The target is a PRD domain-containing protein from Bacillaceae: MNQIQLEEKLSILLTSRVITKNAFNTTLNTFVFLSEKLKKEVIKDSEMFWTHMAMALTRIKEGESEEVPANAIINEMYETPYKSAIEEVIDFIHSLAGLELPEGELVYFYLHLHKVIESNK

The starting binder is an antibody Fv, with its heavy chain (HC) and light chain (LC) each numbered sequentially: VH: QVQLVQSGAEVKKPGSSVKVSCKASGYTFDDYAQHWVRQAPGQGLEWIGVILAEFGFIAYNQKFKGRATITADKSTSTAYMELSSLRSEDTAVYYCAREYISDDDEDSDRLVWGQGTLVTVSS VL: QIQLTQSPSSLSASVGDRVTITCSASSSVIGVYWYQQKPGKAPKAWIYKASNLYSGVPSRFSGSGSGTDYTLTISSLQPEDFATYYCQQRNLYSSTFGGGTKVEIK

A model of the two together, with the target as the first chain:
Amino acid sequence: MNQIQLEEKLSILLTSRVITKNAFNTTLNTFVFLSEKLKKEVIKDSEMFWTHMAMALTRIKEGESEEVPANAIINEMYETPYKSAIEEVIDFIHSLAGLELPEGELVYFYLHLHKVIESNK
Amino acid sequence: QVQLVQSGAEVKKPGSSVKVSCKASGYTFDDYAQHWVRQAPGQGLEWIGVILAEFGFIAYNQKFKGRATITADKSTSTAYMELSSLRSEDTAVYYCAREYISDDDEDSDRLVWGQGTLVTVSS
Amino acid sequence: QIQLTQSPSSLSASVGDRVTITCSASSSVIGVYWYQQKPGKAPKAWIYKASNLYSGVPSRFSGSGSGTDYTLTISSLQPEDFATYYCQQRNLYSSTFGGGTKVEIK
Repeated sequence: MNQIQLEEKLSILLTSRVITKNAFNTTLNTFVFLSEKLKKEVIKDSEMFWTHMAMALTRIKEGESEEVPANAIINEMYETPYKSAIEEVIDFIHSLAGLELPEGELVYFYLHLHKVIESNK
Repeated sequence: QVQLVQSGAEVKKPGSSVKVSCKASGYTFDDYAQHWVRQAPGQGLEWIGVILAEFGFIAYNQKFKGRATITADKSTSTAYMELSSLRSEDTAVYYCAREYISDDDEDSDRLVWGQGTLVTVSS
Repeated sequence: QIQLTQSPSSLSASVGDRVTITCSASSSVIGVYWYQQKPGKAPKAWIYKASNLYSGVPSRFSGSGSGTDYTLTISSLQPEDFATYYCQQRNLYSSTFGGGTKVEIK
């Protein structure tokens, strides 16, 4: 997936009112940030992650509650060789979106960012 | 106690596929990681992959990427592992193993293995 | 991918002997898990996170180590301890097993 393809998919979701403008902008800019970090214009095996991110940012802004995962899962998610890179991406998202990801979303983001980075290094 | 019950032994021809099931029963405490492991006759343990169904996450040993497919059905508490393009070296006992992840390490029985499923690949 | 090397691959010992099995990782891990397996049976969880015994494991067993080097020790070998022992490293993303150590009666 490249930036143009992602923008086209996010535009459909925005026009259909499935995602917010903040979710649209944050997701697209996070793609650019990760693309620069990986030095890749095409980020393979990432479409599900970007779609989930846009949806999650919309839900969090709408004040929806979430289930808290077990502490053991939270602790084990940090056992990735890409921890530093993932934290940089998450810090970028938090800063740009003006919110913090709840713990359940953090687990999802660590797992799937690990897989995205692994597939594109 | 959680018990993992696997499907019965199978005899397969080279080039075919097998799908092994693993049904969980009994009391469970937390969400879980479910692993698949195999053991060829007289050989060691080989990790195939893991599923965290709650998070839509699956990871595979690179050796099996493209041949192994791990899925889960939460409504029946059943996990599946399908291995395609079978070869004679795929003859093994296939195990499921369920890890229950919690804040408390006192529960030493949380890692539970199924009884194993013998898959024999022969012409 | 992290490689785990167990040593020895097999050993023969007498009842009452002290037995030590090693597990070396190709790069640092948080800790290893140990399993006991008897012929024709599924592996049994034995030690978790390097040094913690699972419920029902006899106190003659112990585990130690950190980083890349881990050990399983049996202080006084008993007839029921003849089995193959495996180390494992795992996280939510991947897992690797050692090649196993077969403990046989002399």

All structures and binding outcomes here are predicted, not measured.

Problem: Weaker or stronger: the binder with HC D103G and LC Y93F?

Solution: Much weaker, by prediction. In the parent sequence, LC Y93 rests against target M77, T80, L111 and H114 and hydrogen-bonds to the M77 backbone, while HC D103 only grazes target A72. The variant has no reliable docking position. Losing the tyrosine hydroxyl or loosening a loop with glycine could be responsible, but this trial cannot separate them.

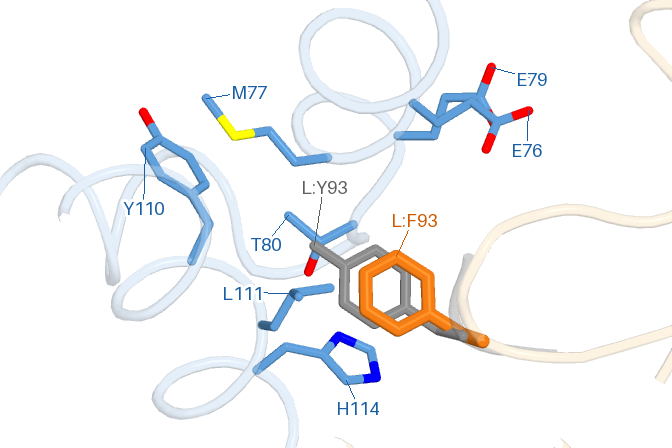
LC Y93F, with the old side chain gray, the new one orange, and target residues including M77, T80, L111 and H114 blue. Here and below, any dashes link polar atoms that lie close in one sampled model; the description keeps to bonds found in a majority of the models.

Problem: Is LC N91Q deleterious to binding of the target?

Solution: Yes, it is predicted to be severely deleterious. LC N91 lies against target E79 and hydrogen-bonds to its backbone. Glutamine keeps the amide, yet no convincing complex forms, suggesting that the extra methylene carries that group past its partner.

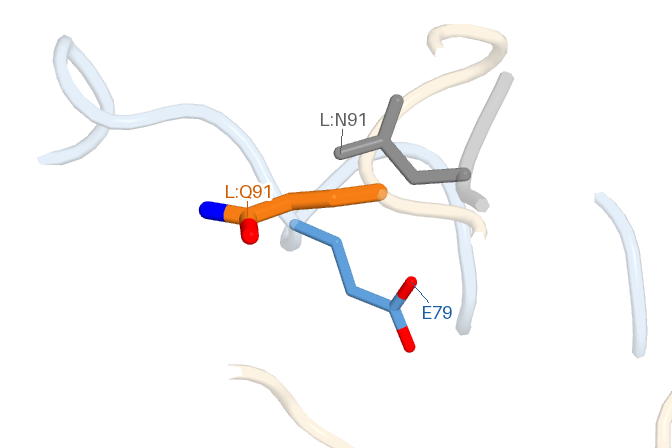
LC N91Q overlaid on the parent's pose, beside target E79.

Problem: How does HC D103I alter the interaction with the target?

Solution: The modelled interaction is greatly diminished. A branched hydrophobic side chain replaces a charged one in CDR-H3, and the binder's placement becomes uncertain. The aspartate's faint contact with target A72 does not explain so large a loss.

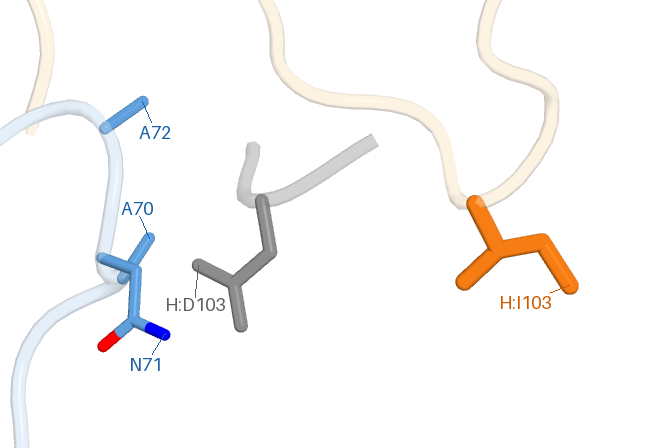
HC D103I overlaid on the parent's pose, near target A70, N71 and A72.

Problem: Compared with the parent sequence, does HC I101F improve binding?

Solution: No, predicted binding declines sharply. HC I101 sits against A72 and I73 on a target helix, whereas the phenylalanine variant finds no dependable fit. The larger ring may be hard to accommodate in this sequence context.

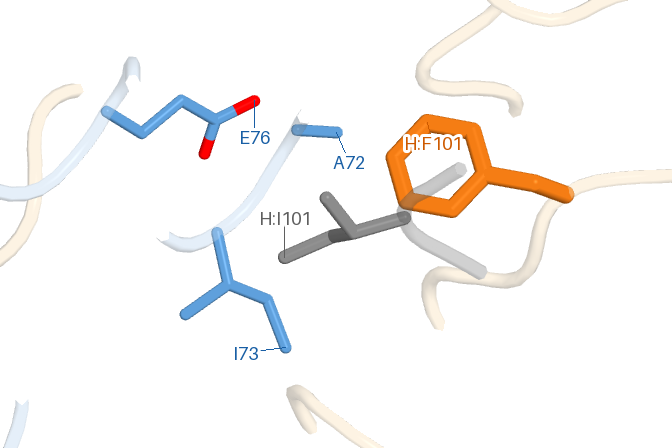
HC I101F superimposed on the parent's pose, with target A72, I73 and E76.

Problem: Is the binder weaker or stronger with HC D31V?

Solution: Much stronger, in the prediction. The CDR-H1 aspartate hardly reaches target I73, but valine nestles against it, plausibly because a hydrocarbon suits isoleucine better than a carboxylate does. Elsewhere, HC D103 gains contact with target A70 and a hydrogen bond to the A72 backbone, and the LC L92 backbone bonds to target E76. The mutation joins the parent sequence.

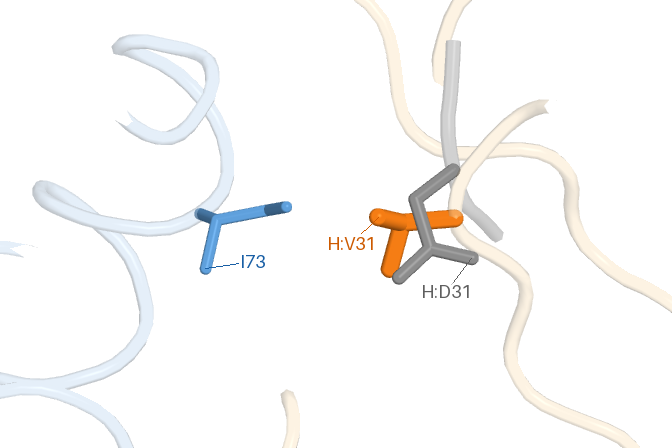
HC D31V beside target I73.

Problem: Does LC I30K harm binding?

Solution: No, it is predicted to be advantageous. Both side chains at this CDR-L1 position touch target E79, but lysine brings a positive charge that probably suits the glutamate, although no salt bridge appears. LC N91 also gains a further hydrogen bond to target E79. LC I30K is carried forward alongside HC D31V.

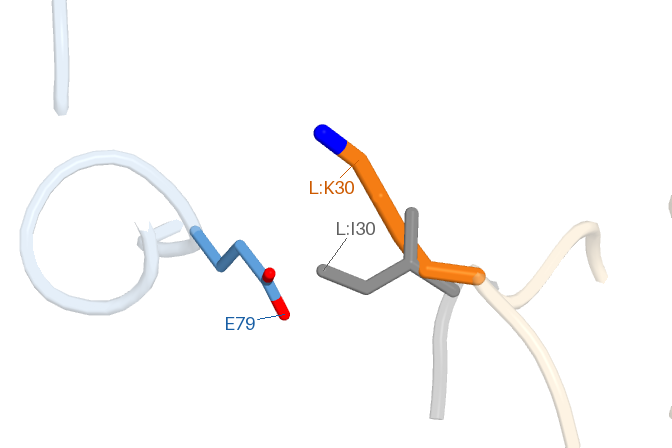
LC I30K beside target E79.

Problem: What do HC D103P and LC Y93K together do to the interaction?

Solution: The computed interaction is greatly diminished. HC D103 now touches target A70 and N71 and hydrogen-bonds to the backbone of N71 and A72, which proline's side chain cannot do. Lysine replaces the LC Y93 ring with a flexible, charged chain beside hydrophobic target M77 and L111. Either mutation could explain why no credible complex emerges.

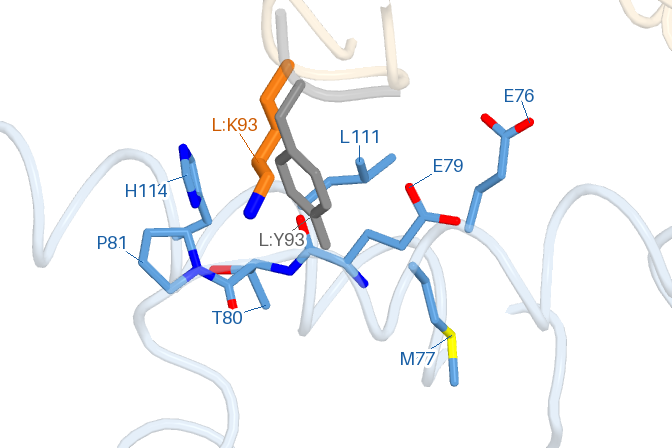
LC Y93K overlaid on the parent's pose, among target residues including M77, T80, L111 and H114.

Problem: Does the LC L92R version bind better than the parent sequence?

Solution: No, expected binding falls steeply. LC L92 fits against target I73, E76, M77 and L111, and its backbone hydrogen-bonds to E76. With arginine, the binder cannot be placed reliably. Despite the nearby glutamate, this mostly oily patch seems a poor home for a long, charged side chain.

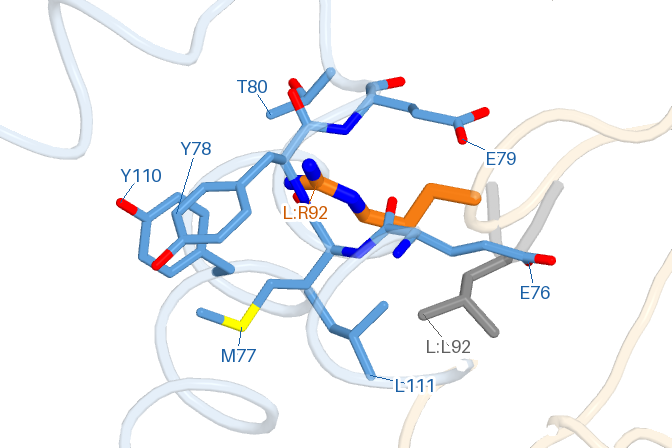
LC L92R superimposed on the parent's pose, near target E76, M77, E79 and L111.

Problem: Weaker or stronger: the binder with HC F57R?

Solution: Far weaker, by prediction. This CDR-H2 phenylalanine leans on target L111 and K115, and the arginine variant has no well-defined bound position. Arginine probably covers the leucine less well while bringing a like charge toward the lysine.

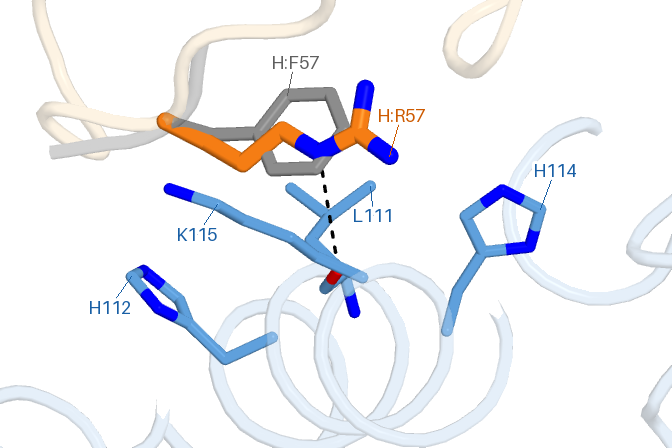
HC F57R with target L111, H112, H114 and K115.

Problem: Is the combination of HC I58T and HC I101F deleterious to binding?

Solution: No, it is computed to be advantageous. HC T58 keeps the backbone hydrogen bond to target K115 and adds another through its hydroxyl, a group isoleucine lacks. HC F101 contacts target I73, as its predecessor does.

The new bond is a tempting explanation, but neither mutation is tested alone on this parent. Since HC I101F fares badly in the starting design, its effect appears to depend on the accompanying mutations. Both changes enter the parent sequence.

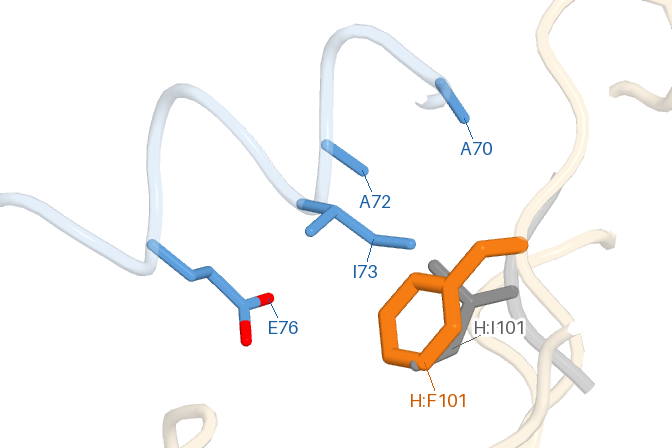
HC I101F with target A70, A72, I73 and E76.

Problem: How do LC K30N and LC L92Q alter the interaction?

Solution: The predicted interaction is much diminished. Asparagine removes the positive charge beside target E79, and glutamine puts a polar amide where leucine meets target I73, M77 and L111. No trustworthy bound structure results, and the loss cannot be assigned to either mutation alone.

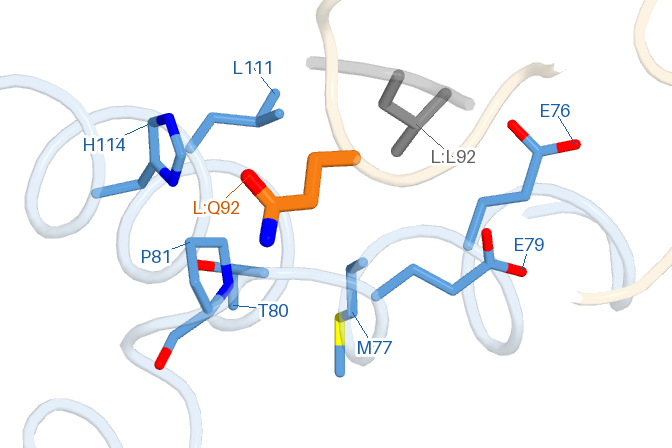
LC L92Q overlaid on the parent's pose, with target residues including E76, M77 and L111.

Problem: Relative to the parent sequence, has binding improved with LC R90Q?

Solution: No, modelled binding has declined. Neither side chain makes a lasting contact with the target, so the effect is probably indirect. Neighboring LC N91 loses its hydrogen bond to the target E79 side chain, although HC F101 picks up target A72. The arginine may help position CDR-L3 or offset the target's nearby negative charge.

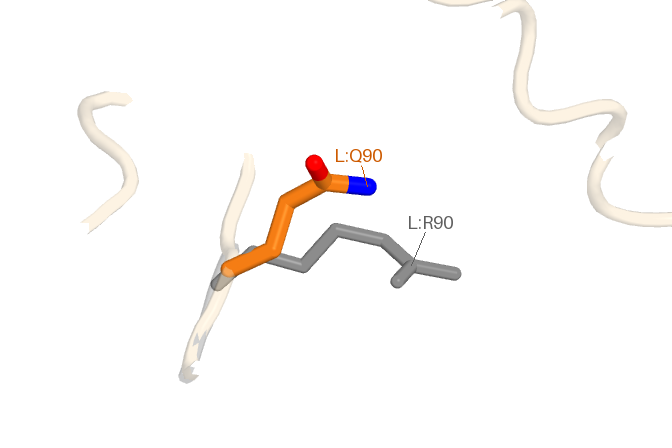
LC R90Q, with no target residue close enough to show.

Problem: Is the binder weaker or stronger with LC Y93F alone?

Solution: Much weaker, according to the prediction. The ring still meets target M77, E79, T80, L111 and H114, but the hydrogen bond to the M77 backbone disappears, as does the bond from LC N91 to the target E79 backbone. A new salt bridge from LC K30 to target E79 and contact between HC F101 and target A72 do not compensate. Since only the hydroxyl is removed, it likely helps anchor the loop.

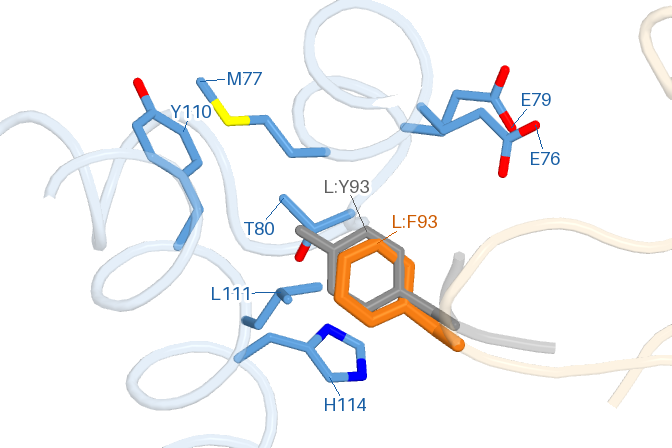
LC Y93F among target residues including M77, E79, T80, L111 and H114.

Problem: Is LC L92N deleterious to binding of the target?

Solution: Yes, it is expected to be strongly deleterious. Asparagine is close to leucine in size but polar, and the variant has no reliable placement. Together with the arginine and glutamine results, this suggests that target I73, M77 and L111 need a hydrophobic partner here.

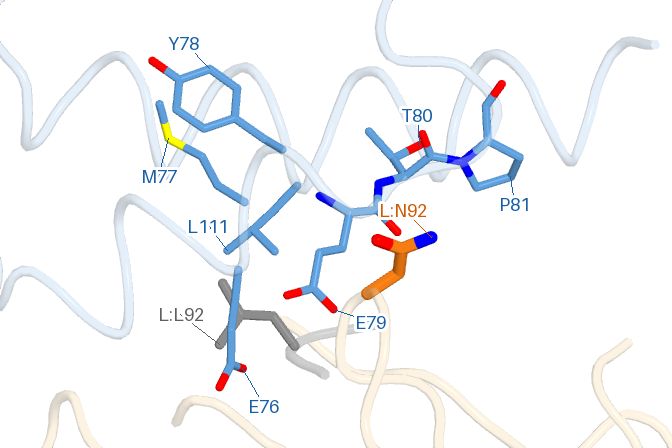
LC L92N superimposed on the parent's pose, near target E76, M77 and L111.

The best design carries HC D31V, HC I58T, HC I101F and LC I30K, and is predicted to bind far better than the start: VH: QVQLVQSGAEVKKPGSSVKVSCKASGYTFDVYAQHWVRQAPGQGLEWIGVILAEFGFTAYNQKFKGRATITADKSTSTAYMELSSLRSEDTAVYYCAREYFSDDDEDSDRLVWGQGTLVTVSS VL: QIQLTQSPSSLSASVGDRVTITCSASSSVKGVYWYQQKPGKAPKAWIYKASNLYSGVPSRFSGSGSGTDYTLTISSLQPEDFATYYCQQRNLYSSTFGGGTKVEIK

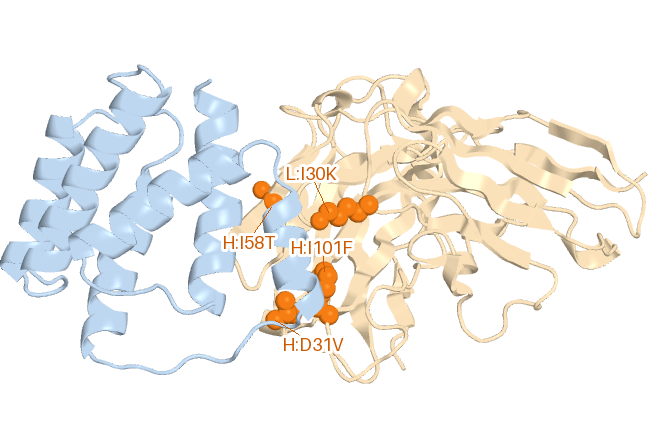
The final complex, with the target pale blue, the binder pale orange, and side chains that differ from the start as orange spheres.

Against this target, the predictions favor hydrophobic cover for its helical residues I73, M77 and L111, supported by well-placed hydrogen bonds. CDR-L3 carries much of the interface, with a short amide at LC 91, leucine at LC 92, and tyrosine, hydroxyl included, at LC 93. In CDR-H2, the rings of HC F55 and F57 both meet target L111. Around this core, the preferred design has a small hydrophobic residue at HC 31, lysine at LC 30 near target E79, and threonine at HC 58 bonding to target K115. Phenylalanine at HC 101 is supported only in that company.

The predictions argue against polar or charged side chains at LC 92, a positive charge at HC 57, and a longer amide at LC 91. They also favor keeping HC D103 and LC R90, since even a residue with little or no direct contact can be costly to replace.